The target is a protein of the FlgN family, whose members act as export chaperones during assembly of the bacterial flagellum. The site is a helical surface, with an alanine, leucines and a tyrosine lying among charged side chains. The binder is a nanobody, numbered sequentially along its chain.

Target sequence: MNNLLTTLDKMQEVLSSLREVMNEEQQQLASGLINGNLLQRITEDKSALLSTLNYLDEMRRTTEQSVGTQAPYRGNSDMARRWTAIQKHTCQLRDANTHNGLLLQQQMRFTNDALSVLKPHQTQAFYGPDGLGKGQSTLSRKG

Starting nanobody: QVQLQESGGGLVQPGGSLRLSCAASGTPVSRIILGWYRQAPGKERELVASILKSGSTIYAESVEGRFTISRDNVKNTLYLQMNSLKPEDTAMYYCRDEGRGSWGQGTQVTVSS

Folding the sequences together gives this model.
């Protein structure tokens, strides 16, 4: 029983840390500036925190089976409150991750477009000015 | 590039203690999430303990109360203090950078009965 409460508290700690990392990510992506080293560190931090959360969730499920209880812990208000908070924060973080993913995709598209104009090894002309490569031959072989 | 070097393993009798060290280079240990893992013969590698950037610690249930993970930011080193060792703690112990997924070479701990 104490192990289950401790696990739920550790899950909340990890979620709080993950929220901080995702807030930093959002600020960087919204600034319109690409800092590759910082985004790499953020990606590593998110991966580590998500792995830790998954481990704690597995511990929670194993401990539930051992002590004969299960989420949402009806009849135990201390655990039920913790579980409700965990679910709320997880949902908020999932939404934030989706939002940041869209911001990152936009930043990656902008960077790729900018780099397609200048390739260090490529000496032949691109097919057109909009960066689509083959599709700039959207030059229109209408057919 | 983070590089990790474990040391401190050895042969110990049941009930004994060992302290494992993981020297890190390439980044301050306070800026990354680090963990200790172990792999017993014929088993999959499993998490033993992890330490968050905040200093908060997480332990596998099998080692809770016996093992203590810590770090020294001046020496840039991660530690695992292992007390009350049991034969089932026999394994190769690895330090891991959790974000990058990179591993050290490992250090063998053998608890001989």

The nanobody starts with Ile33 and Glu98 against target Ala48, and Leu47 and Ile58 against target Tyr55. Its Lys53 and Arg100 form salt bridges to target Asp45 and Glu44, respectively.

All structures and effects here are computed, not measured by experiment. Each variant carries substitutions in the nanobody and is compared with the working design, the best so far.

## Variant 1: Leu52 and Tyr59

Is Leu52Phe/Tyr59Phe predicted to compromise recognition of the target? In CDR2, Leu52 grazes target Val14, Ser17 and Leu49, while Tyr59 brushes target Tyr55 and Met59.

Result: Yes, severely, and no reliable pose emerges. A rigid ring at 52 may crowd the helices, though Tyr59 also loses its hydroxyl.

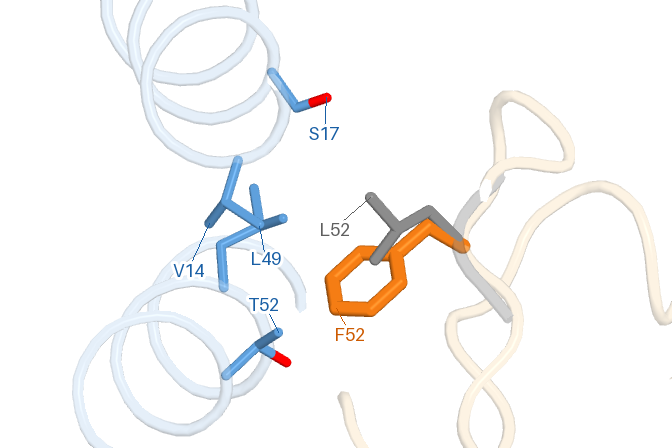
Leu52Phe laid onto the earlier pose near target Val14, Ser17 and Leu49, with the old side chain gray, the new one orange and target residues blue. Dashes in these pictures mark polar contacts in a single prediction; the discussion ignores those that don't recur across predictions.

## Variant 2: Ile33 and Gly99

Is Ile33Asn/Gly99Ala an upgrade? Ile33 in CDR1 rests against target Ala48 and Leu49, and Gly99 in CDR3 skims target Glu44, Ser47 and Ala48.

Result: No, a large predicted downgrade, with no convincing complex. CDR3 may need glycine's flexibility, but the two effects cannot be separated.

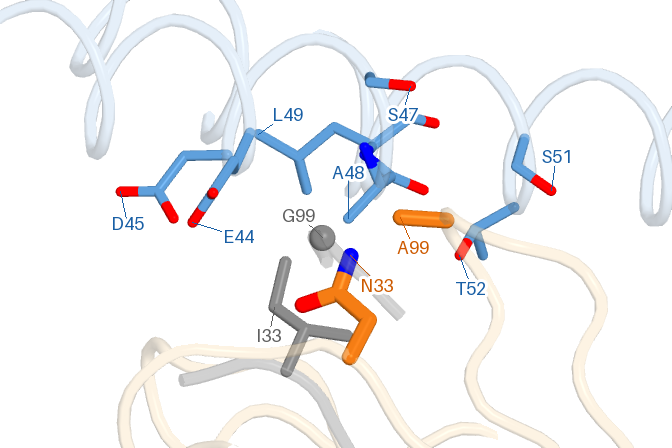
Ile33Asn/Gly99Ala near target Glu44, Ser47, Ala48 and Leu49.

## Variant 3: Lys53 and Tyr59

Might Lys53Arg/Tyr59Leu be expected to bind more poorly? Lys53 pairs with target Asp45, while Tyr59 lies at the edge of the interface.

Result: Yes, much poorer binding is expected, and placement becomes uncertain. Arginine keeps the charge, so its broader tip or the loss of the tyrosine ring may be responsible.

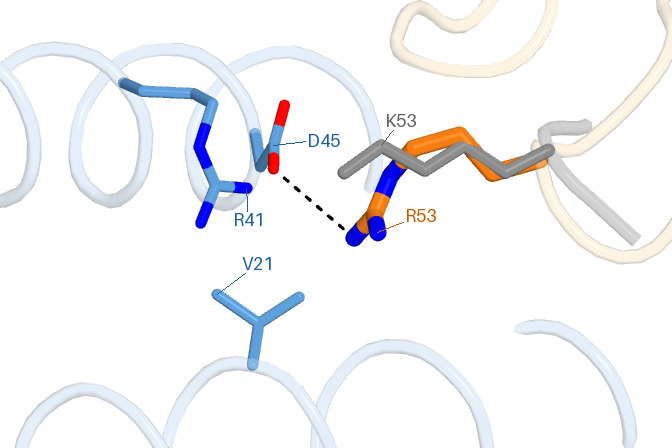
Lys53Arg near target Val21, Arg41 and Asp45.

## Variant 4: Ser56 and Glu98

Does Ser56Leu/Glu98Phe compromise predicted recognition? Ser56 hydrogen-bonds to target Lys10 and Glu13, and Glu98 lies against target Ala48.

Result: Yes, badly, leaving no dependable pose. Both positions become hydrophobic, and one possibility is that phenylalanine is too bulky beside target Ala48.

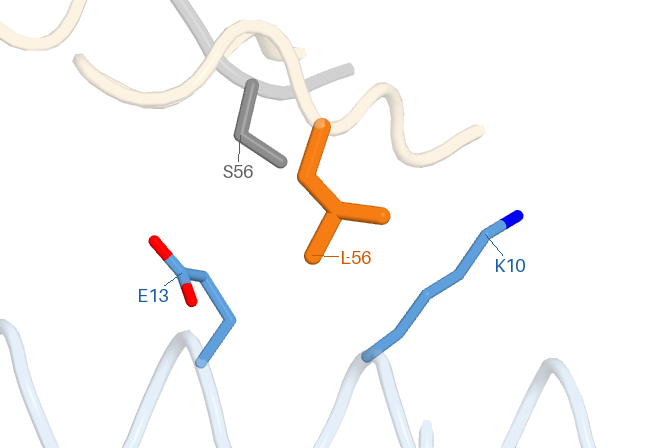
Ser56Leu near target Lys10 and Glu13.

## Variant 5: Lys53 and Glu98

Would Lys53Val/Glu98Ile be an upgrade? It replaces the nanobody's partner for target Asp45 and one of the side chains covering target Ala48.

Result: No, a steep downgrade in the prediction, without a settled pose. Valine cannot form the salt bridge, a plausible cost, although isoleucine may also fit poorly.

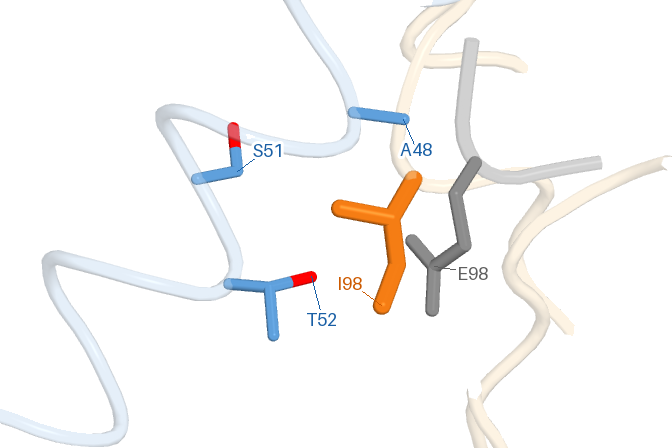
Glu98Ile near target Ala48, Ser51 and Thr52.

## Variant 6: Lys53 and Ile58

Should we expect Lys53Arg/Ile58Val to bind more poorly? Lys53 bridges to target Asp45, and Ile58 nestles against target Tyr55 and Leu56.

Result: Yes, far poorer binding is predicted, with no trustworthy pose. Both substitutions are conservative, which suggests that at least one position needs a precise shape.

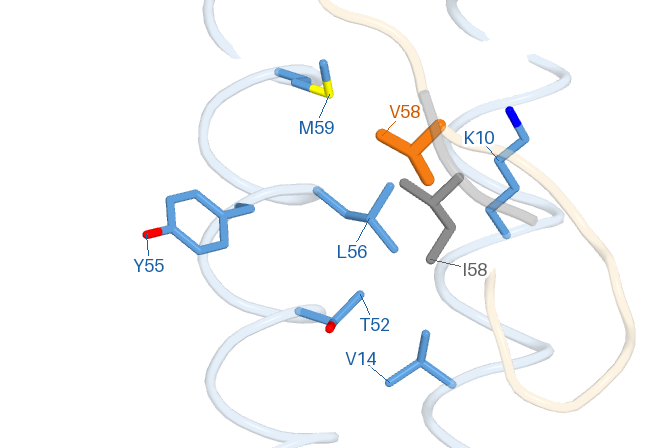
Ile58Val near target Lys10, Tyr55 and Leu56.

## Variant 7: Thr57 and Glu98

Is Thr57Glu/Glu98Leu predicted to compromise recognition? Thr57 makes a backbone hydrogen bond to target Lys10, while Glu98 sits on target Ala48.

Result: No, modelled recognition improves, and this becomes the working design. Glu57 keeps the backbone bond, and Leu98 still covers target Ala48. Leucine probably suits that methyl group better than glutamate does, while Glu57 may benefit from the target lysine's positive charge. Either could supply the gain.

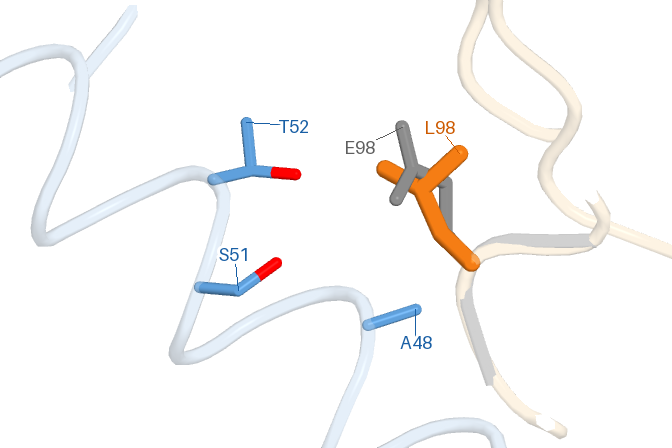
Glu98Leu near target Ala48, Ser51 and Thr52.

## Variant 8: Ile58 and Leu98

Is Ile58Ala/Leu98Lys an upgrade? Ile58 meets target Tyr55 and Leu56, and the new Leu98 meets target Ala48.

Result: No, a major predicted downgrade, and no credible pose remains. Alanine likely leaves a gap in one hydrophobic contact while lysine brings charge to another.

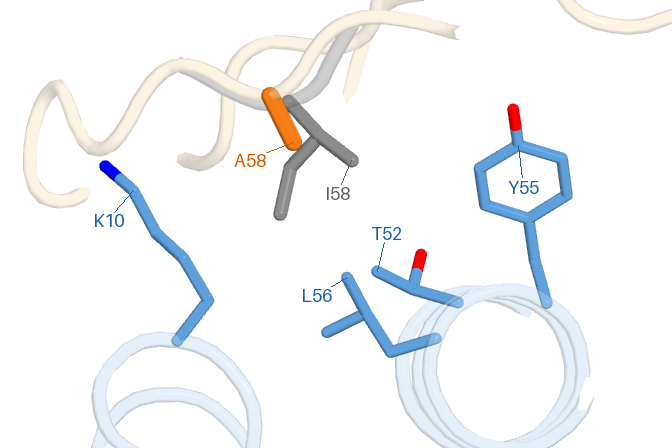
Ile58Ala laid onto the earlier pose near target Lys10, Thr52, Tyr55 and Leu56.

## Variant 9: Tyr59 and Leu98

Might Tyr59Ala/Leu98Lys be expected to bind more poorly? Tyr59 only brushes target Tyr55 and Met59, whereas Leu98 presses on target Ala48.

Result: Yes, poorer binding is expected. Ala59 keeps the glancing contacts. Lys98 lies on target Ala48 and adds a hydrogen bond to target Thr52, but nanobody Ser56 loses its bond to target Lys10. Because the pose survives with Lys98 here, Ile58Ala looks the likelier cause of the previous collapse.

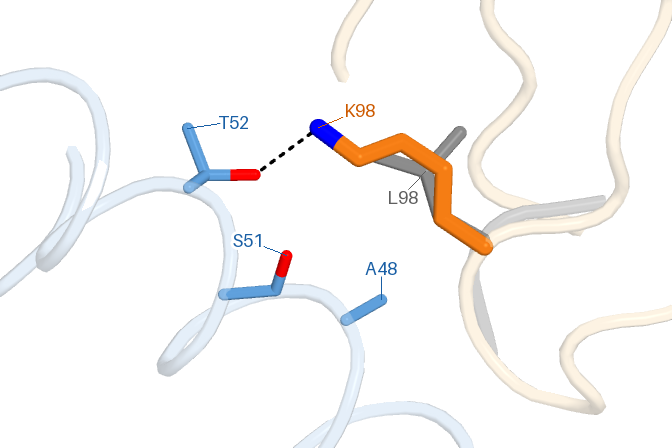
Leu98Lys near target Ala48, Ser51 and Thr52.

## Variant 10: Ser56 and Arg100

Does Ser56Leu/Arg100Ser compromise predicted recognition? Ser56 has polar contacts at target Lys10 and Glu13, and Arg100 both leans on target Glu44 and forms a salt bridge with it.

Result: No, recognition is predicted to improve, and both substitutions enter the working design. Leu56 packs against target Lys10 and Glu13, plausibly along their carbon stems, while Ser100 scarcely reaches target Glu44. Nanobody Leu52 settles onto target Leu49, and nanobody Asp97 comes close to the like-charged target Glu44.

Better packing may outweigh the lost polar bonds. Since Leu56 is tolerated here, suspicion in variant 4 shifts toward Phe98, though the background differs.

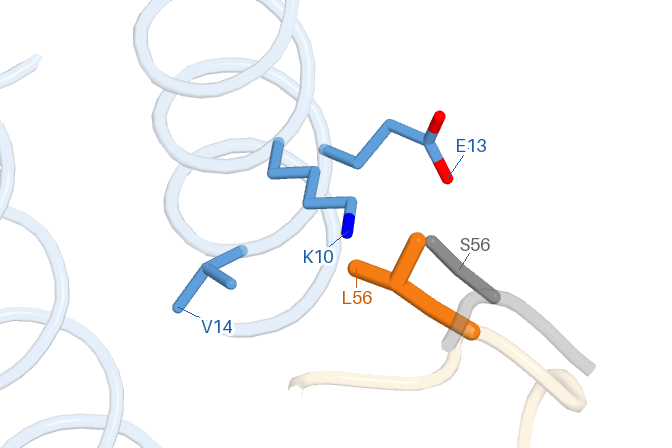
Ser56Leu near target Lys10, Glu13 and Val14.

## Variant 11: Leu98 and Ser100

Would Leu98Asn/Ser100Arg be an upgrade? Leu98 covers target Ala48, and Ser100 just grazes target Glu44.

Result: No, a predicted downgrade. Arg100 restores the salt bridge to target Glu44, and nanobody Asp97 no longer sits close to that acid. Asn98 still contacts target Ala48, but a polar amide may be a poorer match for it. The tidier charge pairing is not enough.

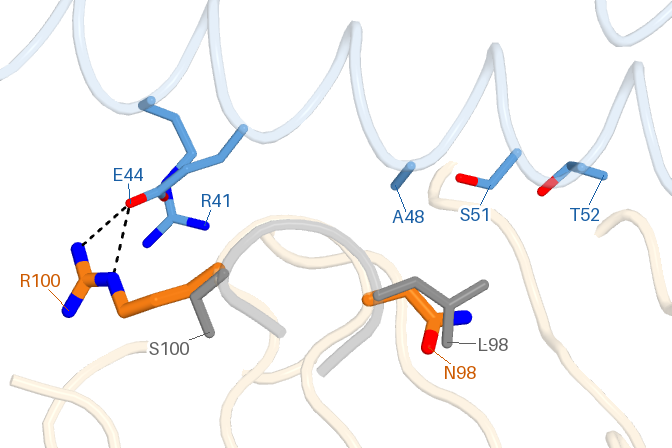
Leu98Asn/Ser100Arg near target Glu44, Ala48 and Thr52.

## Variant 12: Leu52 and Ser100

Should we expect Leu52Phe/Ser100Asp to bind more poorly? Leu52 now rests on target Leu49, while Ser100 sits lightly beside target Glu44.

Result: Yes, much weaker binding is predicted, with no reliable placement. Phe52 again accompanies a lost pose, consistent with crowding, and Asp100 could be repelled by target Glu44.

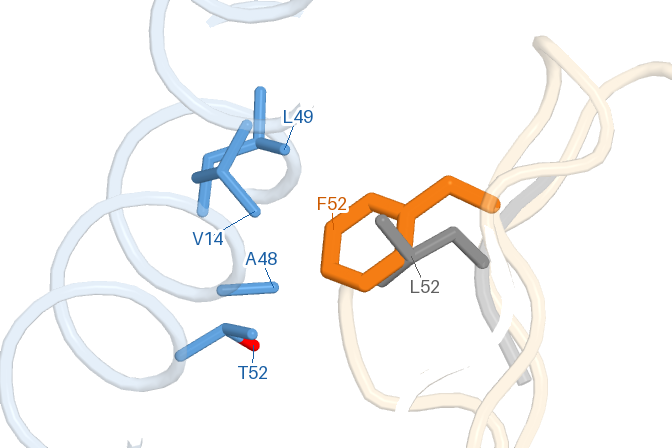
Leu52Phe near target Val14, Ala48, Leu49 and Thr52.

## Variant 13: Leu56 and Ser100

Is Leu56Glu/Ser100Gly predicted to compromise recognition? Leu56 lies along target Lys10 and Glu13, and Ser100 has only its faint contact with target Glu44.

Result: Yes, heavily, and the pose becomes uncertain. Glutamate could attract the target's lysine, but may be repelled by the neighboring target Glu13. Glycine may also loosen CDR3.

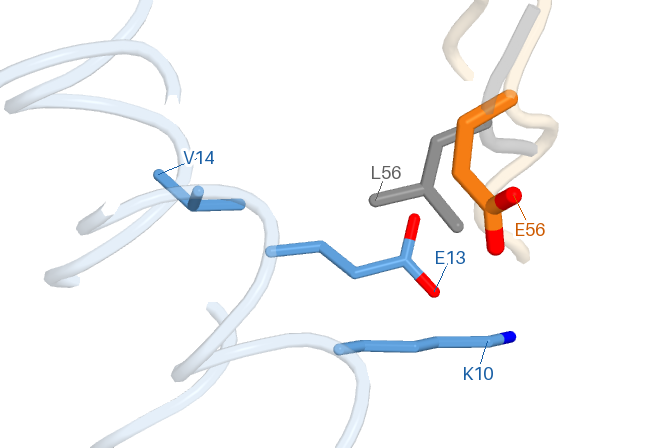
Leu56Glu laid onto the earlier pose near target Lys10, Glu13 and Val14.

## Variant 14: Leu52 and Ser100

Is Leu52Ile/Ser100Tyr an upgrade? Leu52 contacts target Leu49, and Ser100 lies at the rim near target Glu44.

Result: No, a downgrade in the prediction. Ile52 keeps the contact with target Leu49, Tyr100 hardly reaches target Glu44, and nanobody Ser54 gains a hydrogen bond to target Glu13. These contacts do not explain the decline.

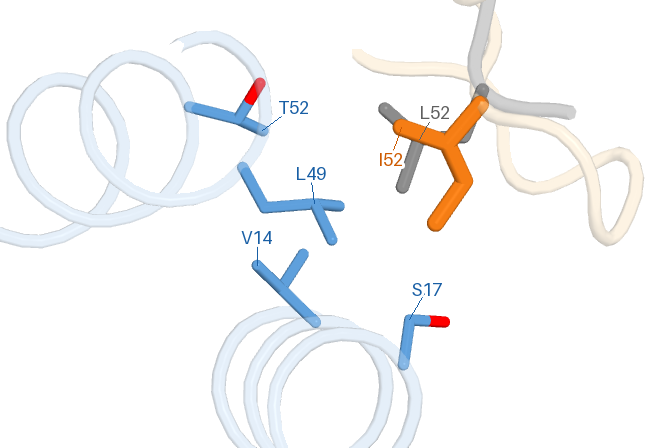
Leu52Ile near target Val14, Ser17, Leu49 and Thr52.

## Variant 15: Arg31 and Ile58

Might Arg31Gln/Ile58Asn be expected to bind more poorly? Arg31 skims target Arg41 and Asp45, while Ile58 now sits among target Lys10, Thr52, Tyr55 and Leu56.

Result: Yes, far poorer binding is expected, without a convincing pose. Burying a polar amide in place of Ile58 is the likelier problem, though losing the charge of Arg31 may contribute.

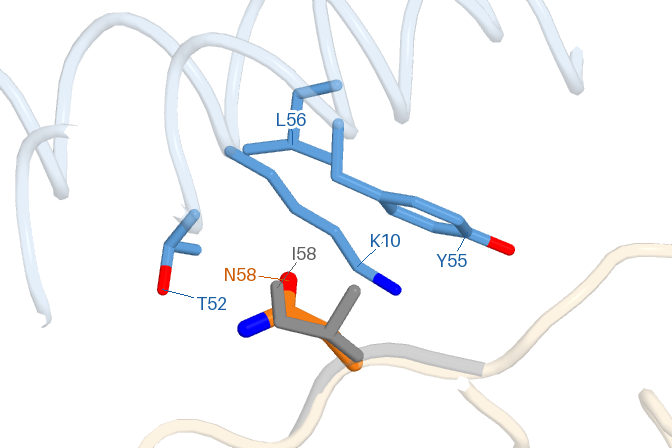
Ile58Asn laid onto the earlier pose near target Lys10, Thr52, Tyr55 and Leu56.

## Variant 16: Glu57 and Tyr59

Does Glu57Tyr/Tyr59Met compromise predicted recognition? Glu57 bonds through its backbone to target Lys10, and Tyr59 brushes target Tyr55 and Met59.

Result: Yes, modelled recognition suffers. Tyr57 retains the backbone bond, and the nanobody's new Met59 grazes only target Met59. Losing the negative charge near target Lys10 or the ring near target Tyr55 could account for it.

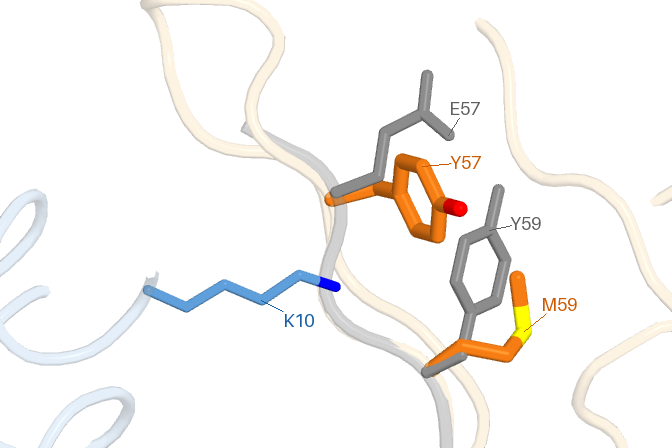
Glu57Tyr/Tyr59Met with target Lys10.

## Variant 17: Ile32 and Ile33

Would Ile32Leu/Ile33Asn be an upgrade? Ile32 has no consistent contact with the target, while Ile33 lies against target Ala48 and Leu49.

Result: Yes, a predicted upgrade, and it becomes the working design. Leu32 grazes target Arg41, and Asn33 keeps contact with target Ala48 but not Leu49. Nanobody Leu52 shifts from target Leu49 to Thr52.

The binder may be seated slightly differently, but the contacts offer no clear reason for the gain. Asn33 is tolerated in this setting, which hints that Gly99Ala was the trouble in variant 2.

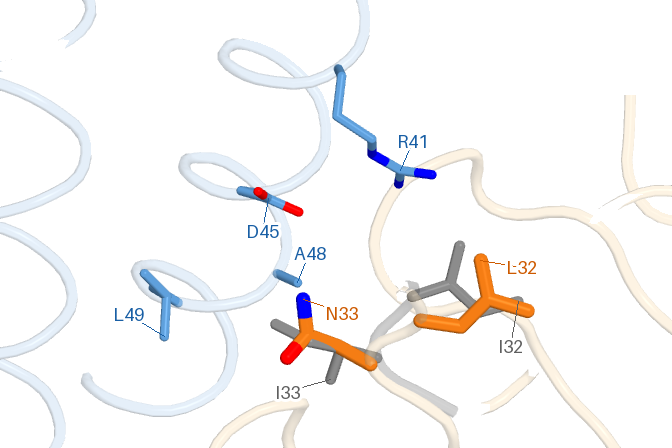
Ile32Leu/Ile33Asn near target Arg41, Asp45, Ala48 and Leu49.

## The final design

The best design carries Ile32Leu/Ile33Asn/Ser56Leu/Thr57Glu/Glu98Leu/Arg100Ser. It is predicted to be far better than the start, with a confidently modelled interface.

Final nanobody: QVQLQESGGGLVQPGGSLRLSCAASGTPVSRLNLGWYRQAPGKERELVASILKSGLEIYAESVEGRFTISRDNVKNTLYLQMNSLKPEDTAMYYCRDLGSGSWGQGTQVTVSS

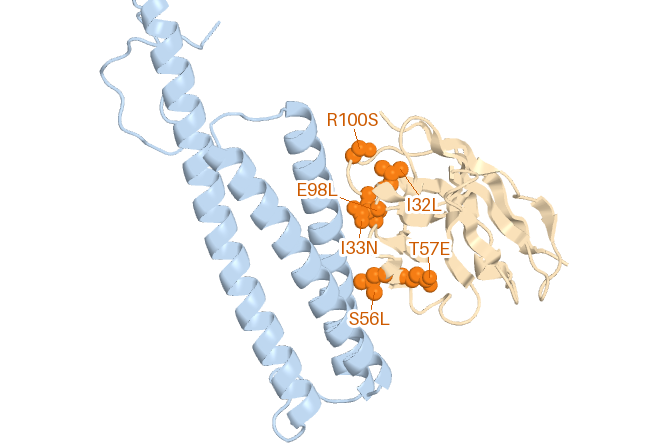
The final complex, with the target pale blue, the nanobody pale orange and side chains that differ from the start as orange spheres.

## What this target wants

Every substitution came paired with another, so preferences at single positions remain inferences.

The predictions favor aliphatic side chains against these helices. Nanobody Ile58 fits against target Thr52, Tyr55 and Leu56, and every variant replacing it loses the pose. Leucines also suit nanobody position 47 against target Tyr55, position 52 against target Thr52, position 56 along target Lys10 and Glu13, and position 98 over target Ala48. That alanine also accepts Asn33, which arrives together with Leu32.

Among polar contacts, the predictions favor keeping nanobody Lys53 paired with target Asp45 and the backbone of Glu57 bonded to target Lys10. The final model also has framework Glu61 hydrogen-bonded to target Thr63. A salt bridge to target Glu44 appears dispensable, since the best design has a small serine at 100 and tolerates Asp97 near that acid.

They argue against phenylalanine at nanobody position 52 or 98, a smaller or polar residue at 58, an acid at 56 or 100, and replacing Lys53, Tyr59 or Gly99. An extra hydrogen bond or salt bridge does not by itself make a better design here, and well-fitted packing seems to count for more.